The target is lysozyme from Enterococcus faecalis.

Target sequence: MKNMGIKGVVVKLTEGTTYKNPLAPSQITNAKKAGLTVSTYHFSWFENQQEAIDQANYYADYAEELGLSQNSVMVNDAETAPMINADATKVSVYFRDQLVKRGFKNVVHYSSASWFNNNWMEYDVLGKENSWVAEWPANPSANNLLHTDTAAWQWSSKGSFDFVPGINFDYNVDYLGRFTNK

Starting minibinder: QEEDEDETPEEHVARKIRRREERERQGGGDDDPLLLPFKSFEDIIAHLKRHPEQANQLDDLELFMKPPQ

Structure prediction before any mutation:
């Protein structure tokens, strides 16, 4: 896959305040050995300021335990319904601000195109340069790149290999180098 | 075929939750990734072809490429 253009990876670290990905140490180690740039994400469930702070701390704690640099990209995976009811942009700002207090200044917000289009995740507040947008056309093409004014586009959620049916991963293009530059 | 209608946000979240639950059922701590001398992402894939029981290493990964040309 590096010969096919894979230059970076984002690895799940945490979800809510109760889940740490037990594969993250091995996924990070293997990716680093393979020469990939490594970033991480948190699957967000917060719907108020205190929960955003608690989840940011939980995420930062695991990132520190795993020895991730404070320059590494930290990602808010914003997809859960509680966040919409709580003003997803506002609670995402609380989450980002707490990560920054923890020393992780390089924060990206991921969501579906529908959340950005509905203004639940607001580009004007979060910045297009800090936005990673999921939109999965049936025939993604290098001749029809989407969301090119953002940090990154997730163009497939159906990555698989025949030798392990039922295992899925996602494909992304990095427009600003935040996930692929050394 | 409509390019923008693969699944709803709610269906996507549900799928991510099921993937997490499946990983929890399979048990943590079964992997030993630190002894393998990988030099590329293709080396990881070649290893997993020989050891498909470790293919959960790819689950929930986000793979990034640079823009074409």

All structures and binding outcomes here come from computational prediction, and none has been measured experimentally.

## Trial 1

Mutating the binder with D6V and K16Y brings a predicted loss in binding, so the starting design remains the reference. Loop position 6 only grazes target Lys158 either way. Lys16, in the binder's first helix, forms salt bridges with target Asp77 and Glu79, whereas tyrosine hydrogen-bonds to target Lys12 and Tyr41. Those bonds probably cannot replace a positive charge beside the acids.

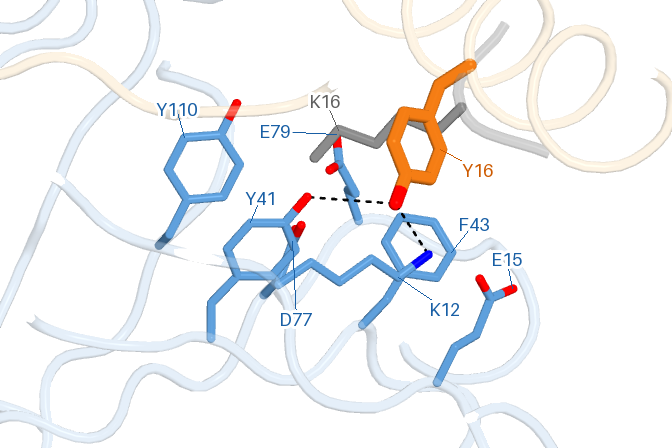
K16Y near target Lys12, Tyr41, Asp77 and Glu79, with the old side chain gray, the new one orange and target residues blue. In every panel, a dashed line is a polar contact in that particular model; the text follows the consensus of the predictions, so the two can differ.

## Trial 2

S40I with F64Q seems to hurt predicted binding badly. Binder Ser40 is peripheral, but Phe64, on the binder's strand, nestles among target Gly8, Val10, Trp132 and Phe179. Polar glutamine plausibly suits that hydrophobic site poorly, though the variant cannot be placed reliably enough to tell.

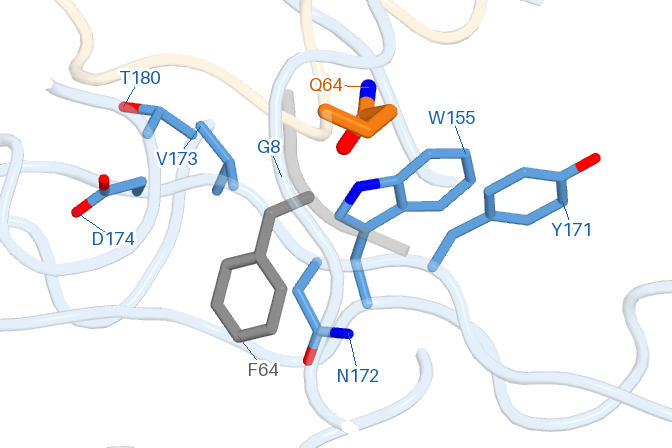
F64Q laid onto the earlier pose, near target Gly8, Asn172 and Asp174.

## Trial 3

With P33I and Q57F, the modelled interaction strengthens, and this variant becomes the reference. Both lie in binder loops. Pro33 rests on target Ser26, which isoleucine only skims. Phe57 gives up glutamine's hydrogen bonds to target Ser26 and Asn30, keeps the backbone bond to Gln27, and lies against Gln27 and Asn30. Covering this helix face may be worth more than exposed hydrogen bonds, but neither mutation is isolated.

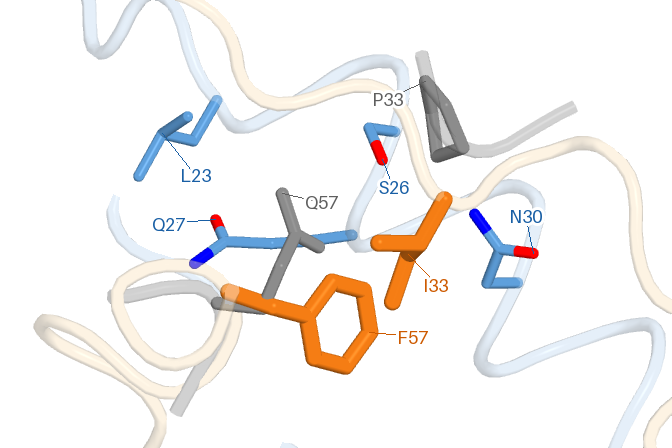
Q57F and P33I beside target Ser26, Gln27 and Asn30.

## Trial 4

I17V and F57L send predicted binding downward. In the binder's first helix, valine keeps Ile17's contact with target Trp45 but loses Phe43. Binder Leu57 retains the backbone bond but no longer covers target Gln27 and Asn30. Either loss of surface could be responsible.

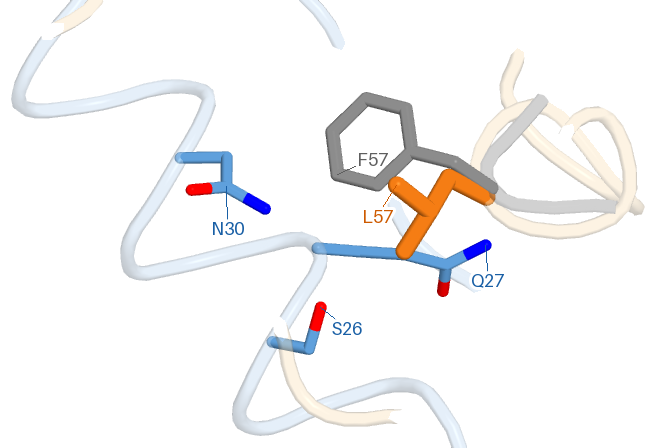
F57L beside target Ser26, Gln27 and Asn30.

## Trial 5

The I17V and E24R variant is expected to bind about as tightly as the reference, and is not kept. Binder position 24, also helical, leans on target Tyr19 with either charge. Val17 hardly reaches target Phe43 and Trp45, apparently at little cost, which points toward F57L as the previous trial's problem.

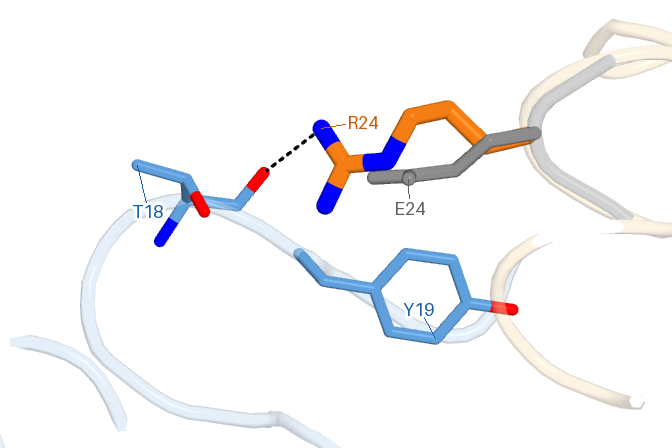
E24R beside target Thr18 and Tyr19.

## Trial 6

L58Y with P67D produces a large predicted loss. Binder loop residue Leu58 meets target Phe161, Phe163 and Phe169, while tyrosine keeps only Phe169. In the binder's tail, Pro67 lies along target Val173 to Tyr175, but aspartate finds no lasting partner. Both mutations bring polar groups and shed packing, so either may contribute.

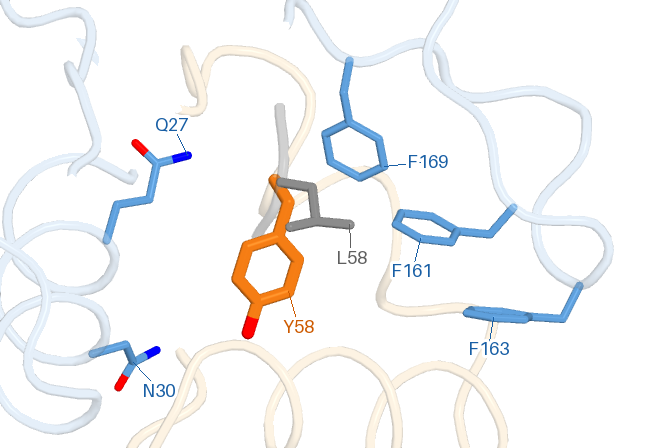
L58Y near target Phe161, Phe163 and Phe169.

## Trial 7

D30G with F57Q appears to weaken modelled binding. Binder loop residue Asp30 has only marginal contacts to lose. Gln57 regains its hydrogen bond to target Asn30 but gives up the ring's packing, again suggesting that phenylalanine is preferred, although glycine could also loosen the loop.

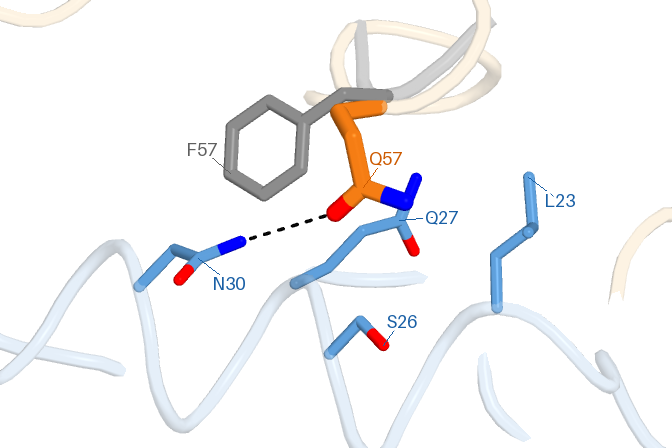
F57Q beside target Ser26, Gln27 and Asn30.

## Trial 8

With I45K and F64Y, the predicted interaction is greatly weakened, and no dependable binding mode emerges. Ile45, in the binder's second helix, sits against target Phe161 and Phe163, an unpromising place for a charge. Tyrosine adds a hydroxyl to the closely surrounded ring of binder Phe64. Either could be disruptive.

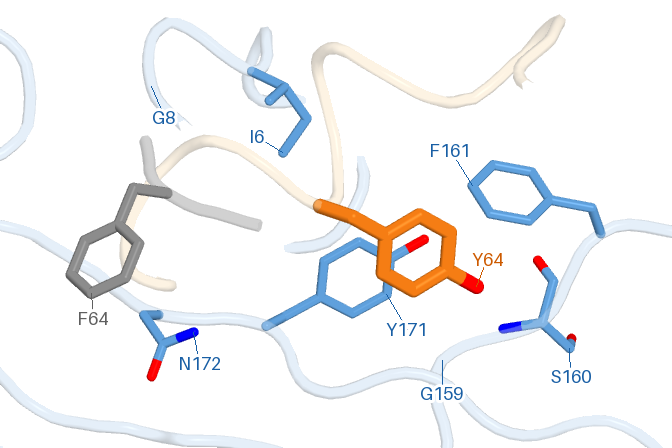
F64Y laid onto the earlier pose, near target Ile6, Gly8 and Asn172.

## Trial 9

For H12K and R15E, in the binder's first helix, predicted binding moves down. Lysine keeps His12's contact with target Trp136 but trades the hydrogen bond to Asp170 for bonds to Glu79 and Tyr110. Binder Arg15 brushes target Asp170, whereas glutamate makes no persistent contact. Despite Lys12's new salt bridge, leaving that target acid without these partners may be costly.

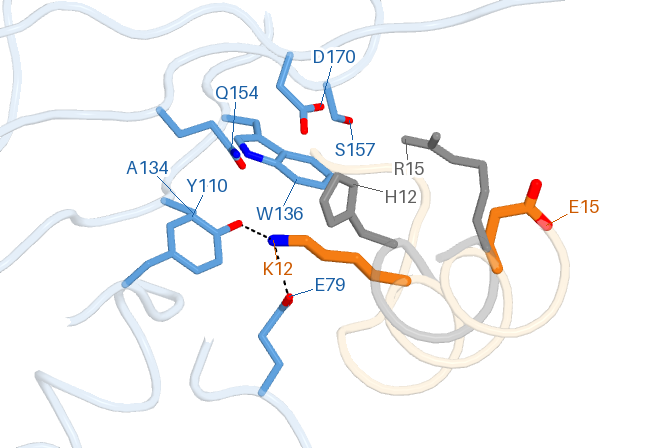
H12K and R15E near target Glu79, Tyr110, Trp136 and Asp170.

## Trial 10

The E3D variant should bind as tightly as the reference by prediction, and is set aside. Neither acid, in the binder's N-terminal loop, consistently reaches the target, so side-chain length probably matters little.

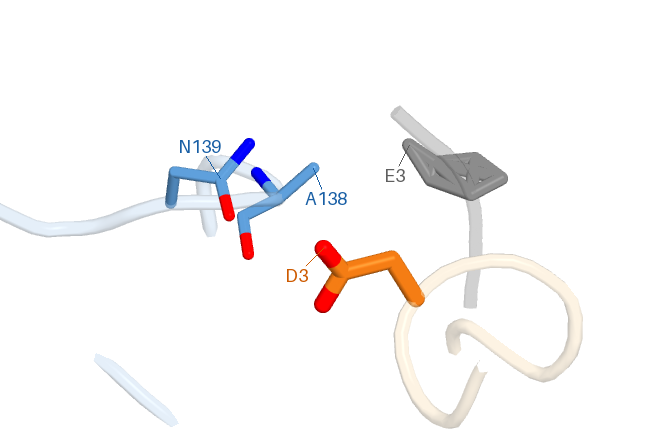
E3D with target Ala138 and Asn139.

## Trial 11

E7D makes no real difference to computed binding, and the reference stands. Glu7, in the same binder loop, skirts target Trp136, Ser157 and Lys158. Aspartate settles against Trp136, but this peripheral contact appears to add little.

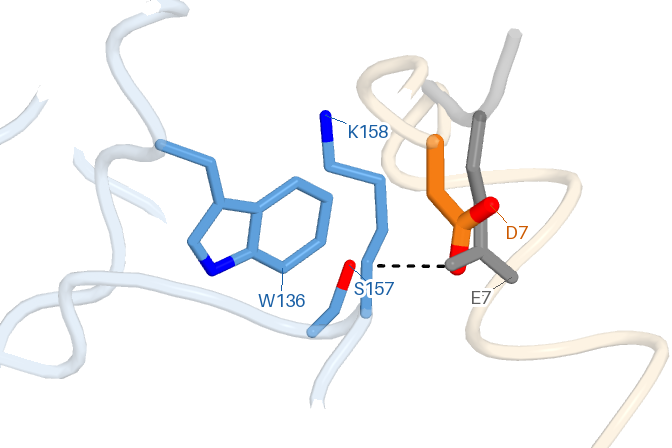
E7D near target Trp136, Ser157 and Lys158.

## Trial 12

D31N with I45L seems to help predicted binding, and both pass into the reference. Binder loop position 31 stays clear of the target, and Leu45 meets target Phe161 and Phe163 just as isoleucine does. The contacts do not explain the gain, though leucine generally favors helices more than isoleucine.

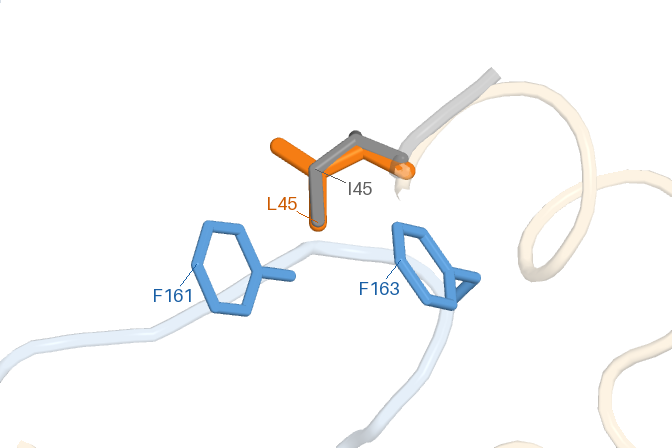
I45L against target Phe161 and Phe163.

## Trial 13

With I33L and L61I, the modelled interaction is preserved, and neither is adopted. Binder Leu33 gains a backbone hydrogen bond to target Asn30. On the binder's strand, Ile61 keeps leucine's contacts with target Val11 and Gln27 and adds Val9. Either branched hydrophobe seems to fill this site adequately.

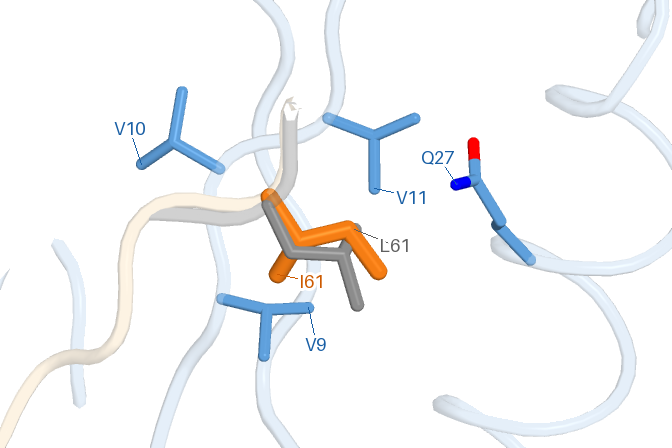
L61I near target Val9, Val11 and Gln27.

## Trial 14

F41S and P52F drive predicted binding sharply downward, leaving the complex without a trustworthy arrangement. Phe41, in the binder's second helix, contacts target Ile6, Leu36 and Phe161, a hydrophobic surface that serine could scarcely cover. Binder Pro52 only brushes target Phe163, but replacing it might also reshape its loop.

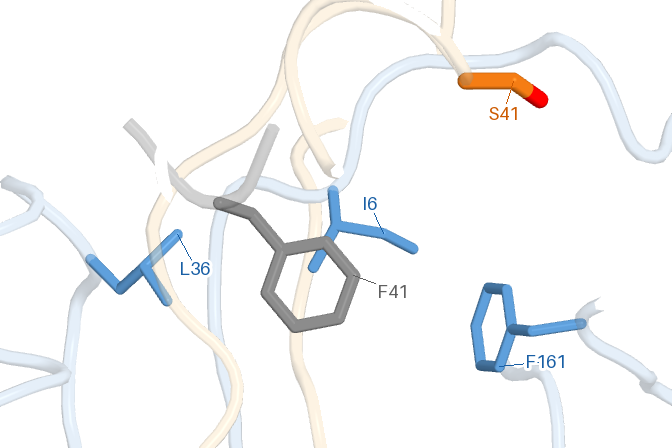
F41S laid onto the earlier pose, near target Ile6, Leu36 and Phe161.

## Trial 15

The K66P variant is predicted to bind more tightly than the reference, and replaces it. Lys66, just after the binder's strand, hydrogen-bonds to target Thr180 and Asn181. Proline abandons these and lightly touches target Gly5, Trp155 and Val173, while binder Glu42 picks up the target's N-terminus. The gain belongs to this single mutation, perhaps because proline stiffens the tail in a favorable path.

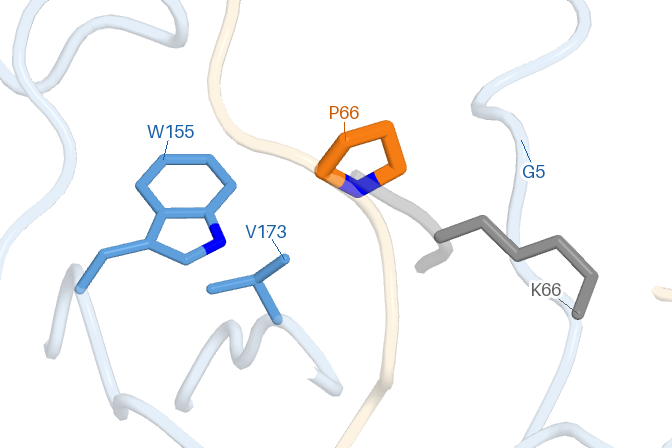
K66P near target Gly5, Trp155 and Val173, with the old binder laid onto the new pose.

## Trial 16

L48F with L61A causes a large predicted loss. Position 48, in the binder's second helix, still meets target Phe163, but Ala61 loses leucine's hold on target Val11 and Gln27. A cavity there is a plausible cause. Binder Leu58 also loses target Phe161, so crowding by the new ring remains possible.

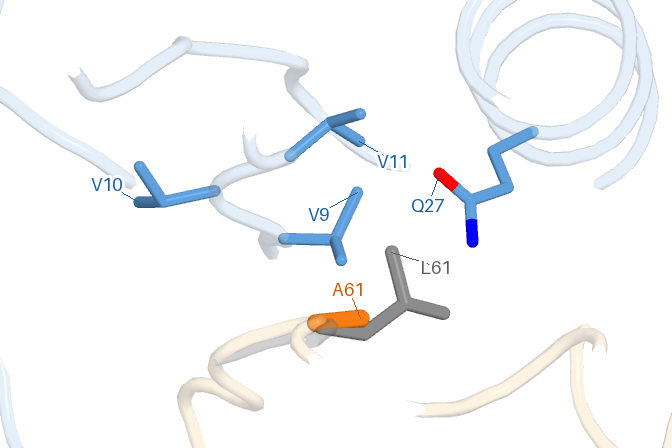
L61A near target Val9, Val11 and Gln27.

## Trial 17

E42G looks neutral for predicted binding and is not retained. Glu42, in the binder's second helix, touches target Met1 and Asn3 and hydrogen-bonds to the Met4 backbone. Glycine loses nearly all of this, so these contacts probably do not account for the K66P gain.

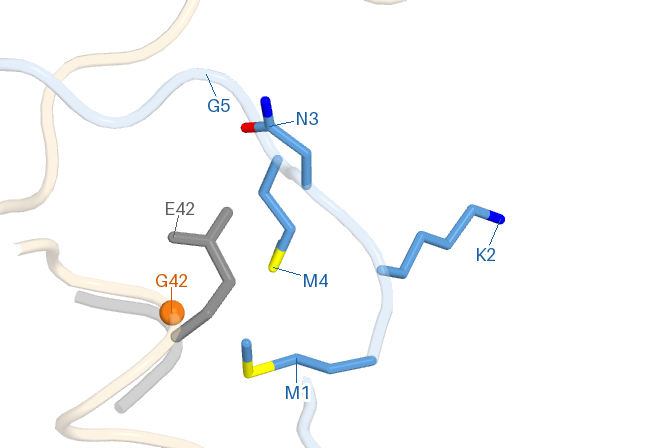
E42G beside target Met1, Asn3 and Met4.

## Trial 18

With A46D and L48Q, the predicted interaction is much weaker, and the binder's placement becomes uncertain. In its second helix, Ala46 just reaches target Met1, while Leu48 rests on target Phe163. Making this region more polar could spoil either the hydrophobic contact or the helix itself.

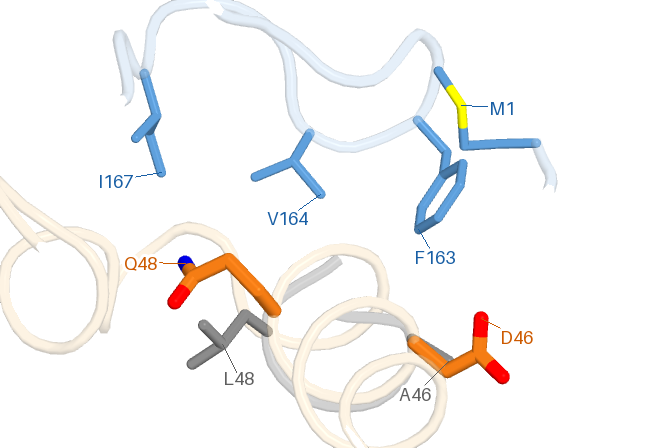
L48Q and A46D near target Met1, Phe163 and Val164.

## The resulting design

The best design overall is the reference from trial 15, carrying D31N, P33I, I45L, Q57F and K66P. It has a confidently modelled interface and is predicted to bind far better than the starting design.

Final sequence: QEEDEDETPEEHVARKIRRREERERQGGGDNDILLLPFKSFEDILAHLKRHPEQANFLDDLELFMPPPQ

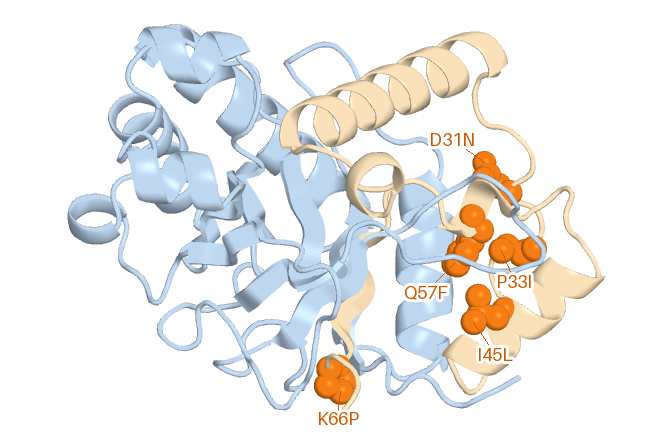
The whole final complex, with the target pale blue, the binder pale orange and side chains that differ from the start as orange spheres.

## What this target wants

The predictions favor a binder strand, residues 61 to 65, whose backbone pairs with the target around Val10 and Asn172. It appears to need leucine or isoleucine at 61 and phenylalanine at 64, and benefits from proline just afterward at 66. Hydrophobic binder residues Phe41, Leu45, Leu48 and Leu58 cover target Ile6, Leu36 and the cluster of Phe161, Phe163 and Phe169, while binder Phe57 covers target Gln27 and Asn30.

On the binder's first helix, the predictions favor keeping Lys16 opposite target Asp77 and Glu79, and His12 and Arg15 near target Asp170. Binder positions 3, 7, 24 and 42 tolerate the replacements tried.

The changes to avoid are those that shrink the hydrophobic anchors, make them polar or charged, or remove positive charge facing the target's acids. Bulk alone is no safeguard, as the variants with Phe48 or Tyr58 show. These warnings all rest on paired mutations, so each position's share remains an inference.